Student: The target is a STAS domain-containing protein from Endozoicomonas: MVLVFDRLGENGVGSKETISGLFIKGFQESAIMQLERLAPGHFSLNGIVNFDNAVEVESEGRKLLEKDISPDGVLKVSLGNLLKGDSSTLSVCLSWIRLAQDKGGHLCLSDMPEELAALAKVCGIAPILQENSCS

The starting minibinder is: SEFERLFFLATILADVIEENIDKIAKKNEELKKELKKAIKELRKAKDVESIRKNRNKIEEIALKAAEEA

Predicted starting complex, target first:
Amino acid sequence: MVLVFDRLGENGVGSKETISGLFIKGFQESAIMQLERLAPGHFSLNGIVNFDNAVEVESEGRKLLEKDISPDGVLKVSLGNLLKGDSSTLSVCLSWIRLAQDKGGHLCLSDMPEELAALAKVCGIAPILQENSCS
Amino acid sequence: SEFERLFFLATILADVIEENIDKIAKKNEELKKELKKAIKELRKAKDVESIRKNRNKIEEIALKAAEEA
């Protein structure tokens, strides 16, 4: 069954769903951009990050971060508006930390949800996240 | 491709876990072996579902090891 946004819950799709079956994962931009630029060098990772969207979140976020990164500069990414995350979220964060390092800058994380921080500790990456904490 | 990007993301995390495996599972050699095996299977993955399965396995084992700590 294909959902229609202007008729949610029916067998059809919304007004923008002429190819609705194809917009299951990587093209589900109907909601929001996951990484939002709040100001130069300041970002917020929003919503839900999981295995199904991690590739898109990483790729789109990478494009955004690359515009602001500079040698010896610091990018700040707040996780305070992250509603749900898992180990895929940690993978994305690690990828962005490496991106900043490769460009000669730094990326720091702030406002990490307790549940994600606990998972990071379980996975042995808490030292890396601590070294890249904004505070 | 999507597979290659997923593989990249999964292996970033797996590499860090493997580097810290003695800290993660120091109390249980059997869980350590299971974790190493799951990481090895992830690195051999040939499709998205194999990545998903083995990433979930790695997370499950790591959580179990943490509960015993």

All structures and binding outcomes here are computed, not measured.

Weaker or stronger in the prediction: the binder with I12→V + V16→A + N20→E? On its first helix, I12 touches target L94, S95 and R98, V16 touches target I125 and I128, and N20 hydrogen-bonds to the backbone of target G124.

Tutor: Much weaker, by prediction. V12 loses target R98, A16 reaches only L94, and E20 trades the hydrogen bond for contact with P127 and I128. Smaller side chains probably cover this hydrophobic stretch less well, though the swaps can't be judged separately.

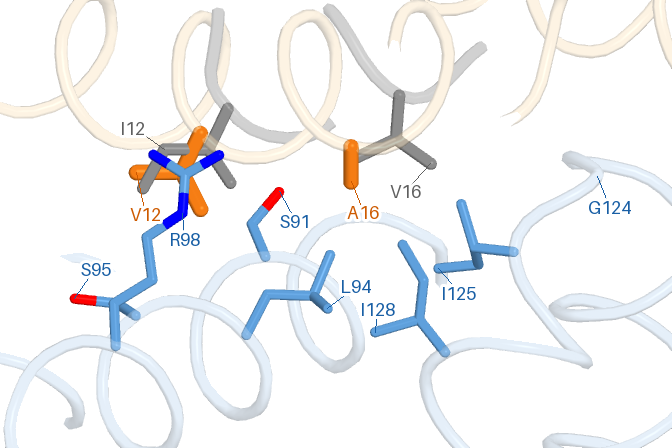
I12→V and V16→A near target L94, R98 and I125, with old side chains gray, new ones orange and target residues blue. Here and below, any dashes link polar atoms that lie close in one sampled model; the text follows the consensus of the predictions, so the two can differ.

Student: Is L13→I + V48→T expected to make the binder stickier? L13 lies against target S87 and I125, and V48, on the third helix, against target F51.

Tutor: No, far less sticky in the model. I13 keeps target I125 but shifts to L90 and S91, while T48 only grazes F51. Altered branching at 13 or a polar group beside the aromatic ring could be responsible.

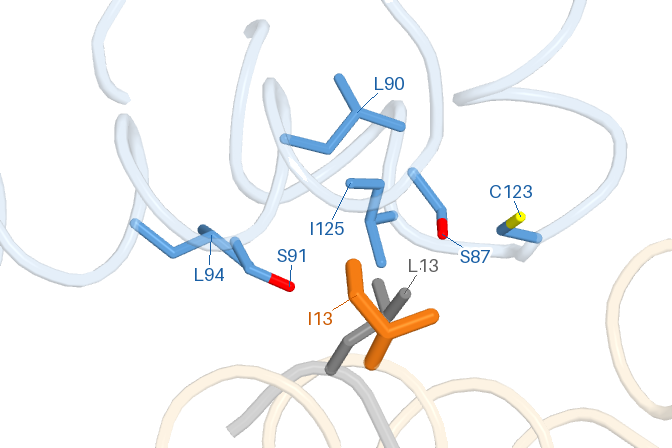
L13→I near target S87, L90, S91 and I125.

Student: Is the L9→R + R52→A + L63→E variant predicted to bind more tightly or more loosely? L9 nestles among target A54, V55, E58, S91 and V92. R52 touches target F51 and forms a salt bridge with D52, and L63 meets target V122.

Tutor: Far more loosely, the prediction says, with no reliable placement of the binder. Putting charges at hydrophobic contacts while removing a salt bridge is plausibly too disruptive.

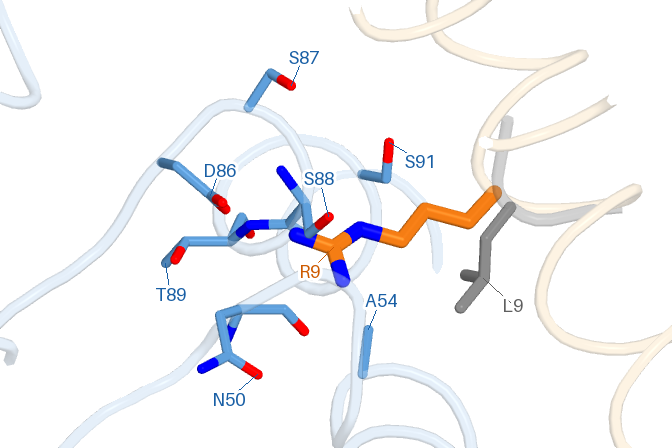
L9→R overlaid on the earlier design's pose, near target A54, S88 and S91.

Student: In the model, does E2→R + I12→T + V16→T tighten or loosen the complex? E2 only brushes target V55, while I12 and V16 cover the target patch around L94 and I125.

Tutor: It loosens the modelled complex. R2 gains a salt bridge to target E56 and a hydrogen bond to the D52 backbone. T16 keeps its partners, but T12 retains only target L94. The new bonds apparently can't offset making that patch's cover more polar.

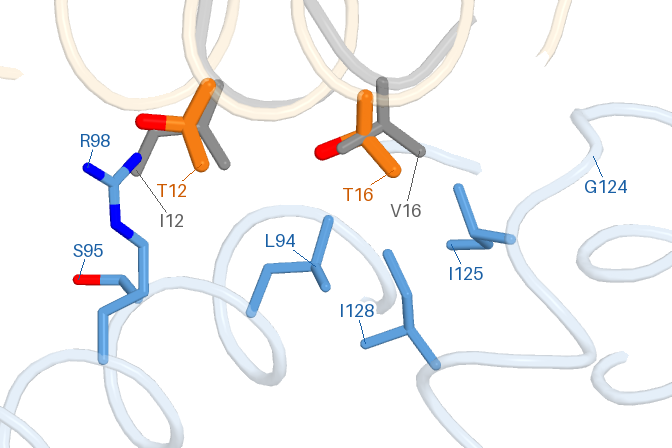
I12→T and V16→T near target L94, R98, I125 and I128.

Student: Weaker or stronger in the model with E2→T + F8→H + N20→T? E2 and F8 skim target V55 and S95 respectively, and N20 bonds to target G124.

Tutor: Predicted weaker. T2 still skims target V55, H8 has no lasting contact, and T20 touches G124 without the hydrogen bond. Losing that bond may contribute.

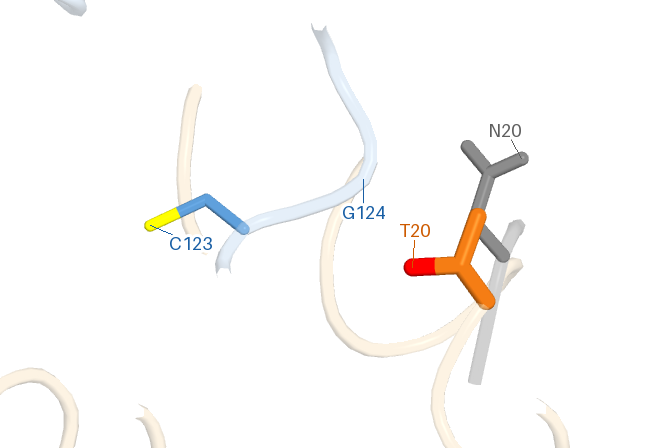
N20→T beside target C123 and G124.

Student: Is the binder predicted to be stickier with R55→Y + E59→R? R55 touches target F51, forms a salt bridge with D86 and hydrogen-bonds to S87 and S88. E59 bonds to target S87 and touches L119.

Tutor: No, it is computed to be much less sticky. Y55 just grazes target S87, R59 makes no stable contact, and binder R5, I12 and V48 lose contacts too. The pair seems to unsettle the wider interface.

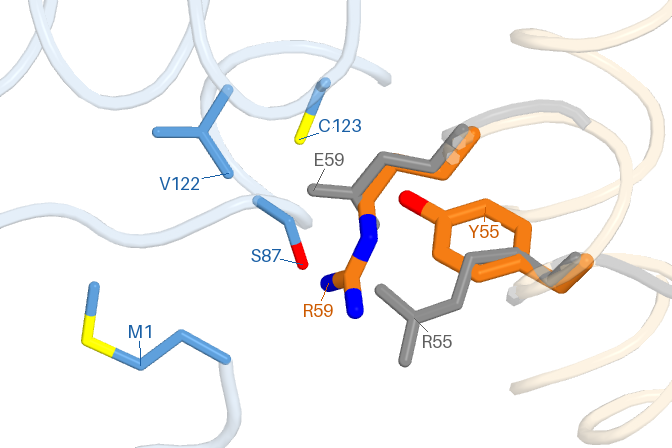
R55→Y and E59→R, with the old binder overlaid on the new pose, near target S87, V122 and C123.

Student: Is the computed binding tighter or looser with A10→M? A10, on the first helix, has no consistent target contact.

Tutor: Tighter in the prediction, so this variant becomes the baseline. M10 reaches target F51 and S88. Its long, flexible, nonpolar side chain probably fills space that alanine leaves empty.

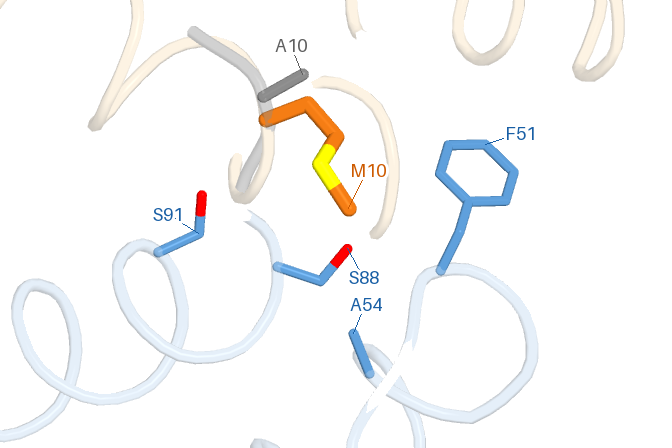
A10→M near target F51, A54 and S88.

Student: Does L6→N + R52→I tighten or loosen the predicted complex? L6 rests on target F51 and V55, and R52 engages target F51 and D52.

Tutor: It greatly loosens the modelled complex. N6 keeps only target V55, I52 loses both partners, and binder R55 loses its hydrogen bonds to the target serines. Both swaps withdraw from target F51, a likely cause.

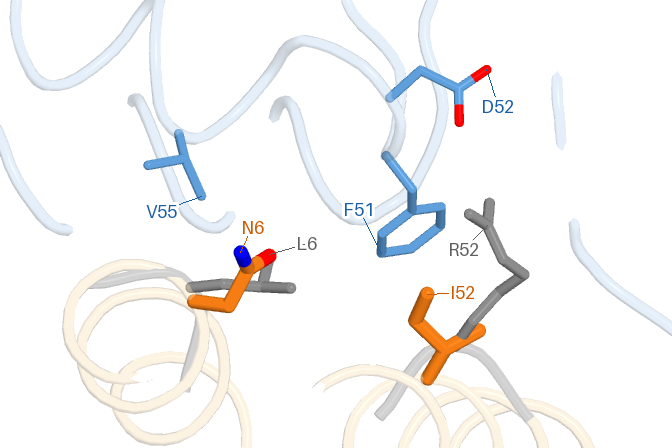
L6→N and R52→I near target F51, D52 and V55.

Student: Weaker or stronger, by prediction, with L9→Q alone? L9 sits between the target helices carrying V55 and V92, and also makes a backbone hydrogen bond with S91.

Tutor: Far weaker in the model. Q9 keeps only target E58. Glutamine is close to leucine in size, so its polar amide is the likely mismatch with this largely nonpolar pocket.

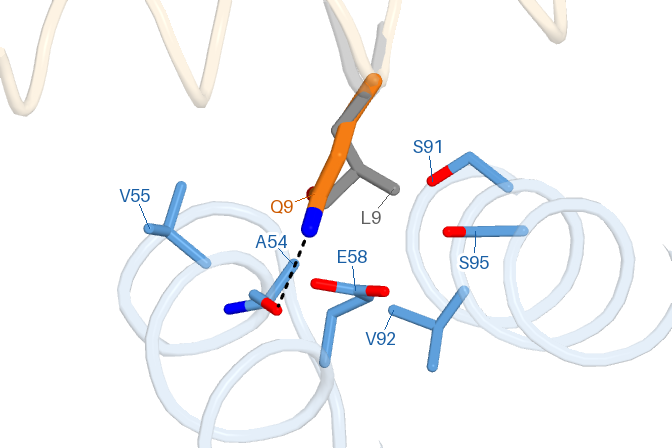
L9→Q among target A54, V55, E58, S91 and V92.

Student: Does R52→H make the modelled binder stickier? The arginine lies along target F51 and pairs with D52.

Tutor: No, much less sticky by prediction. H52 holds neither partner, and binder L9, N20 and V48 also lose contacts. Histidine is shorter and mostly uncharged, so it probably supplies neither arginine's reach nor its salt bridge.

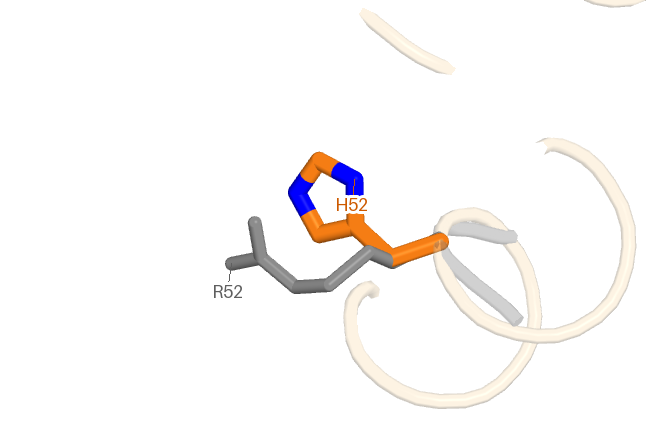
R52→H, with the old binder overlaid on the new pose and no target residue close enough to draw.

Student: Is the R5→E + R52→M variant predicted to bind more tightly or more loosely? R5 touches target V55 and hydrogen-bonds to S59, while R52 holds target F51 and D52.

Tutor: More loosely in the model. E5 keeps target V55 and M52 keeps F51, but the hydrogen bond and salt bridge are gone. The drop is smaller than with histidine, perhaps because methionine preserves the contact with the ring.

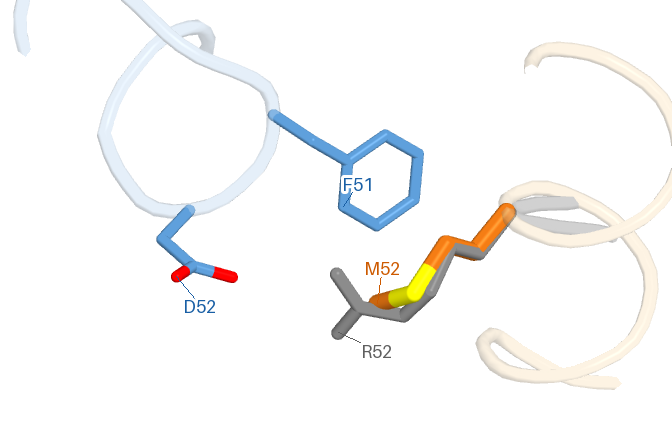
R52→M beside target F51 and D52.

Student: Does R55→W tighten or loosen the modelled complex? R55 spans target F51, D86, S87 and S88.

Tutor: The computed complex loosens sharply. W55 still touches target F51 and bonds to S87, but loses D86 and S88, and binder V48 comes away from F51. The rigid, bulky ring may fit poorly here.

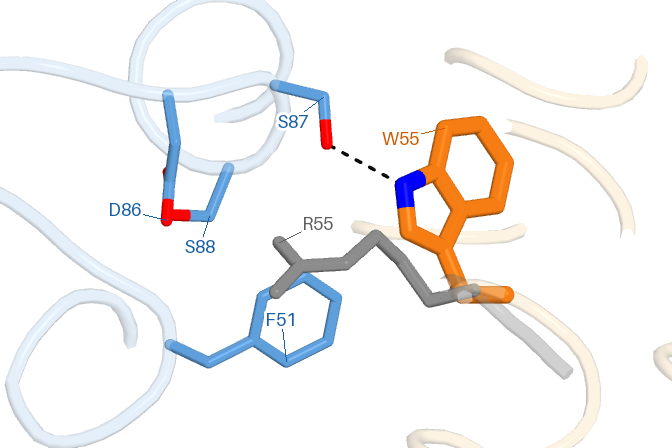
R55→W near target F51, D86, S87 and S88.

Student: Weaker or stronger in the model with L6→V + R52→H? Both original residues touch target F51, with L6 also on V55 and R52 paired with D52.

Tutor: Predicted to be much weaker. V6 and H52 make only glancing contacts, and binder V48 and I51 lose target F51 as well. R52→H already does badly alone, so valine's share is unclear.

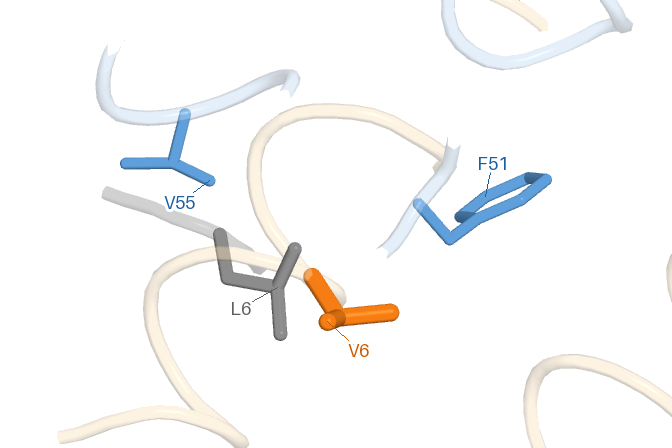
L6→V near target F51 and V55.

Student: Is L9→K + V48→L + R55→F expected to be stickier? L9 fills the pocket by target V55 and V92, V48 touches target F51, and R55 bonds to target D86, S87 and S88.

Tutor: No, far less sticky in the prediction, which finds no dependable binding arrangement. A charge at 9 and a ring at 55 both echo earlier setbacks, while L48 can't be judged separately.

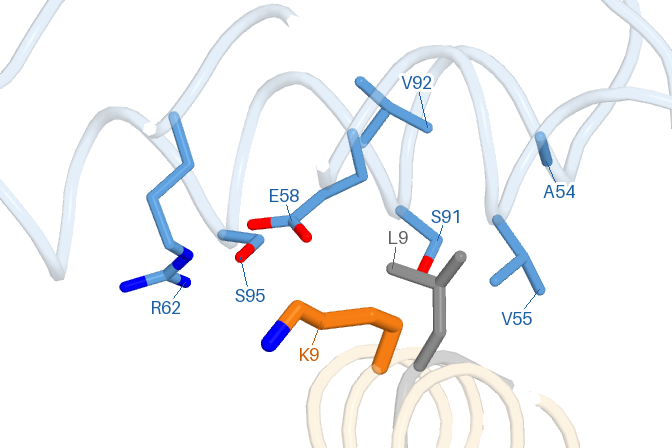
L9→K near target V55, E58, S91 and V92.

Student: Is the computed binding tighter or looser with R55→I, replacing the arginine that touches target F51 and bonds to D86, S87 and S88?

Tutor: Neither; it is predicted to bind about as well, and the baseline stays. I55 merely brushes target S87, so arginine's bonds appear dispensable. That suggests the aromatic variants suffer from shape or accompanying swaps more than from lost bonds.

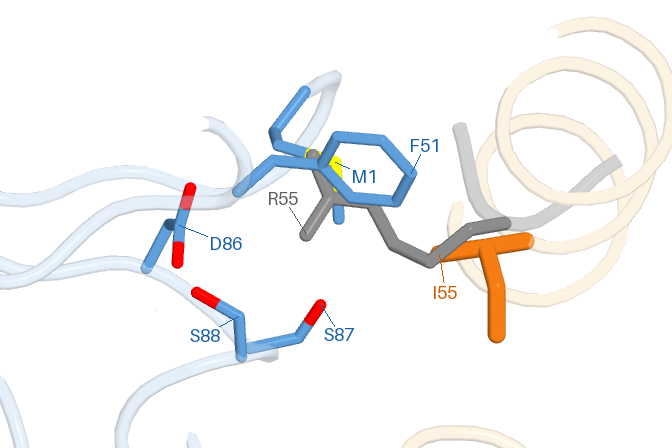
R55→I near target F51, D86, S87 and S88.

Student: Does L9→F + R52→K + L63→R tighten or loosen the predicted complex? L9 occupies the pocket by target V55, R52 pairs with target D52, and L63 touches target V122.

Tutor: It loosens it greatly in the model, leaving no trustworthy pose. Phenylalanine may overfill the pocket, lysine may not replace arginine, or a charge may suit target V122 poorly. This variant can't distinguish them.

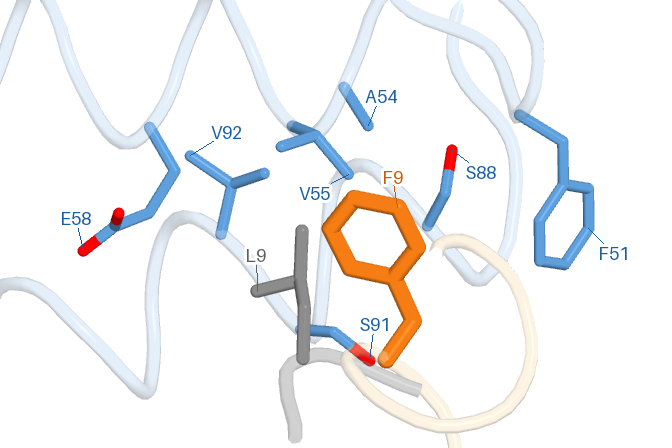
L9→F near target A54, V55, S91 and V92.

Student: Weaker or stronger in the model with I21→A + R43→K? These sit on the binder's first and second helices, and neither has steady target contact.

Tutor: Stronger by prediction, and both swaps enter the baseline. Neither new residue engages the target, though binder L13 gains target L90. The contacts don't clearly explain the improvement.

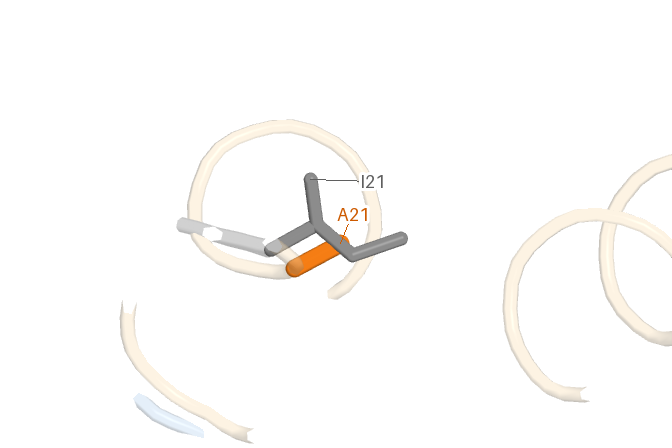
I21→A, with no target residue close enough to draw.

Student: Is I24→E predicted to make the binder stickier? I24 rests against target C123 and G124.

Tutor: No, the model has it far less sticky. E24 loses both contacts. A carboxylate probably prefers water to this uncharged patch, which isoleucine can cover.

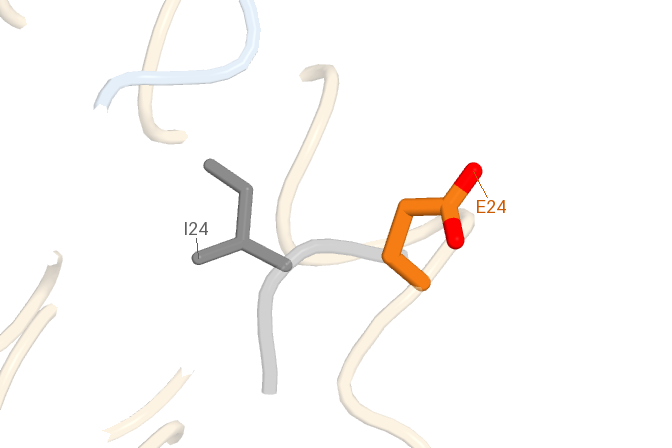
I24→E, with the old binder overlaid on the new pose and no target residue close enough to draw.

Student: Is the modelled binding tighter or looser with E2→Y + E19→K + A62→V? E2 skims target V55, E19 has no regular partner, and A62, on the third helix, skims target V122.

Tutor: Predicted tighter, so all three are kept. Y2 settles against target V55 and V62 against target V122 and C123. K19 makes no steady contact, and binder L13 loses target L90 again. Extra nonpolar contact at the edges plausibly helps, but no swap is isolated.

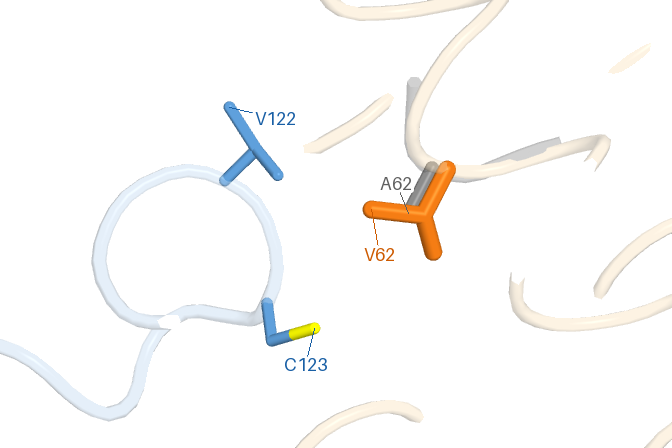
A62→V beside target V122 and C123.

Student: Which design is best overall?

Tutor: This last baseline, with E2→Y + A10→M + E19→K + I21→A + R43→K + A62→V, is predicted to bind far better than the start: SYFERLFFLMTILADVIEKNADKIAKKNEELKKELKKAIKELKKAKDVESIRKNRNKIEEIVLKAAEEA

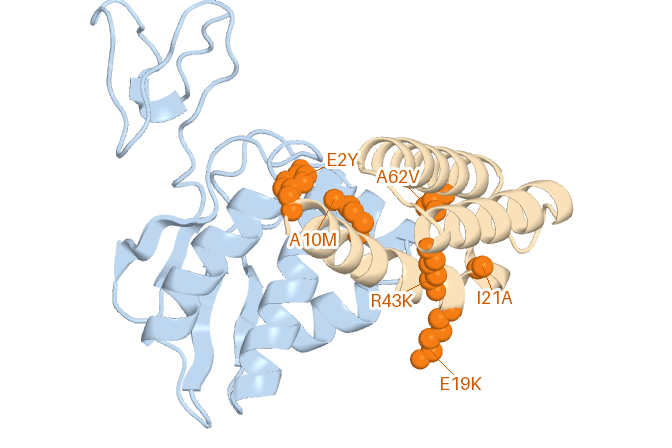
The final complex, with the target pale blue, the binder pale orange and side chains that differ from the start as orange spheres.

Student: What does this target want from a binder?

Tutor: The predictions favor broad hydrophobic contact from the first and third helices. Single swaps support leucine at 9 in the pocket by target V55 and V92, methionine at 10 against target F51, isoleucine at 24 on target C123, and arginine at 52 reaching target F51 and D52.

With less certainty, they favor nonpolar binder residues at 6 and 48 around target F51, and at 12, 13 and 16 over target L94 and I125. Tyrosine at 2 and valine at 62 accompany a further predicted gain. Position 55 accepts arginine or isoleucine.

They disfavor polar or charged side chains at 9, a negative charge at 24, aromatic rings at 55, and combinations that strip cover from target F51.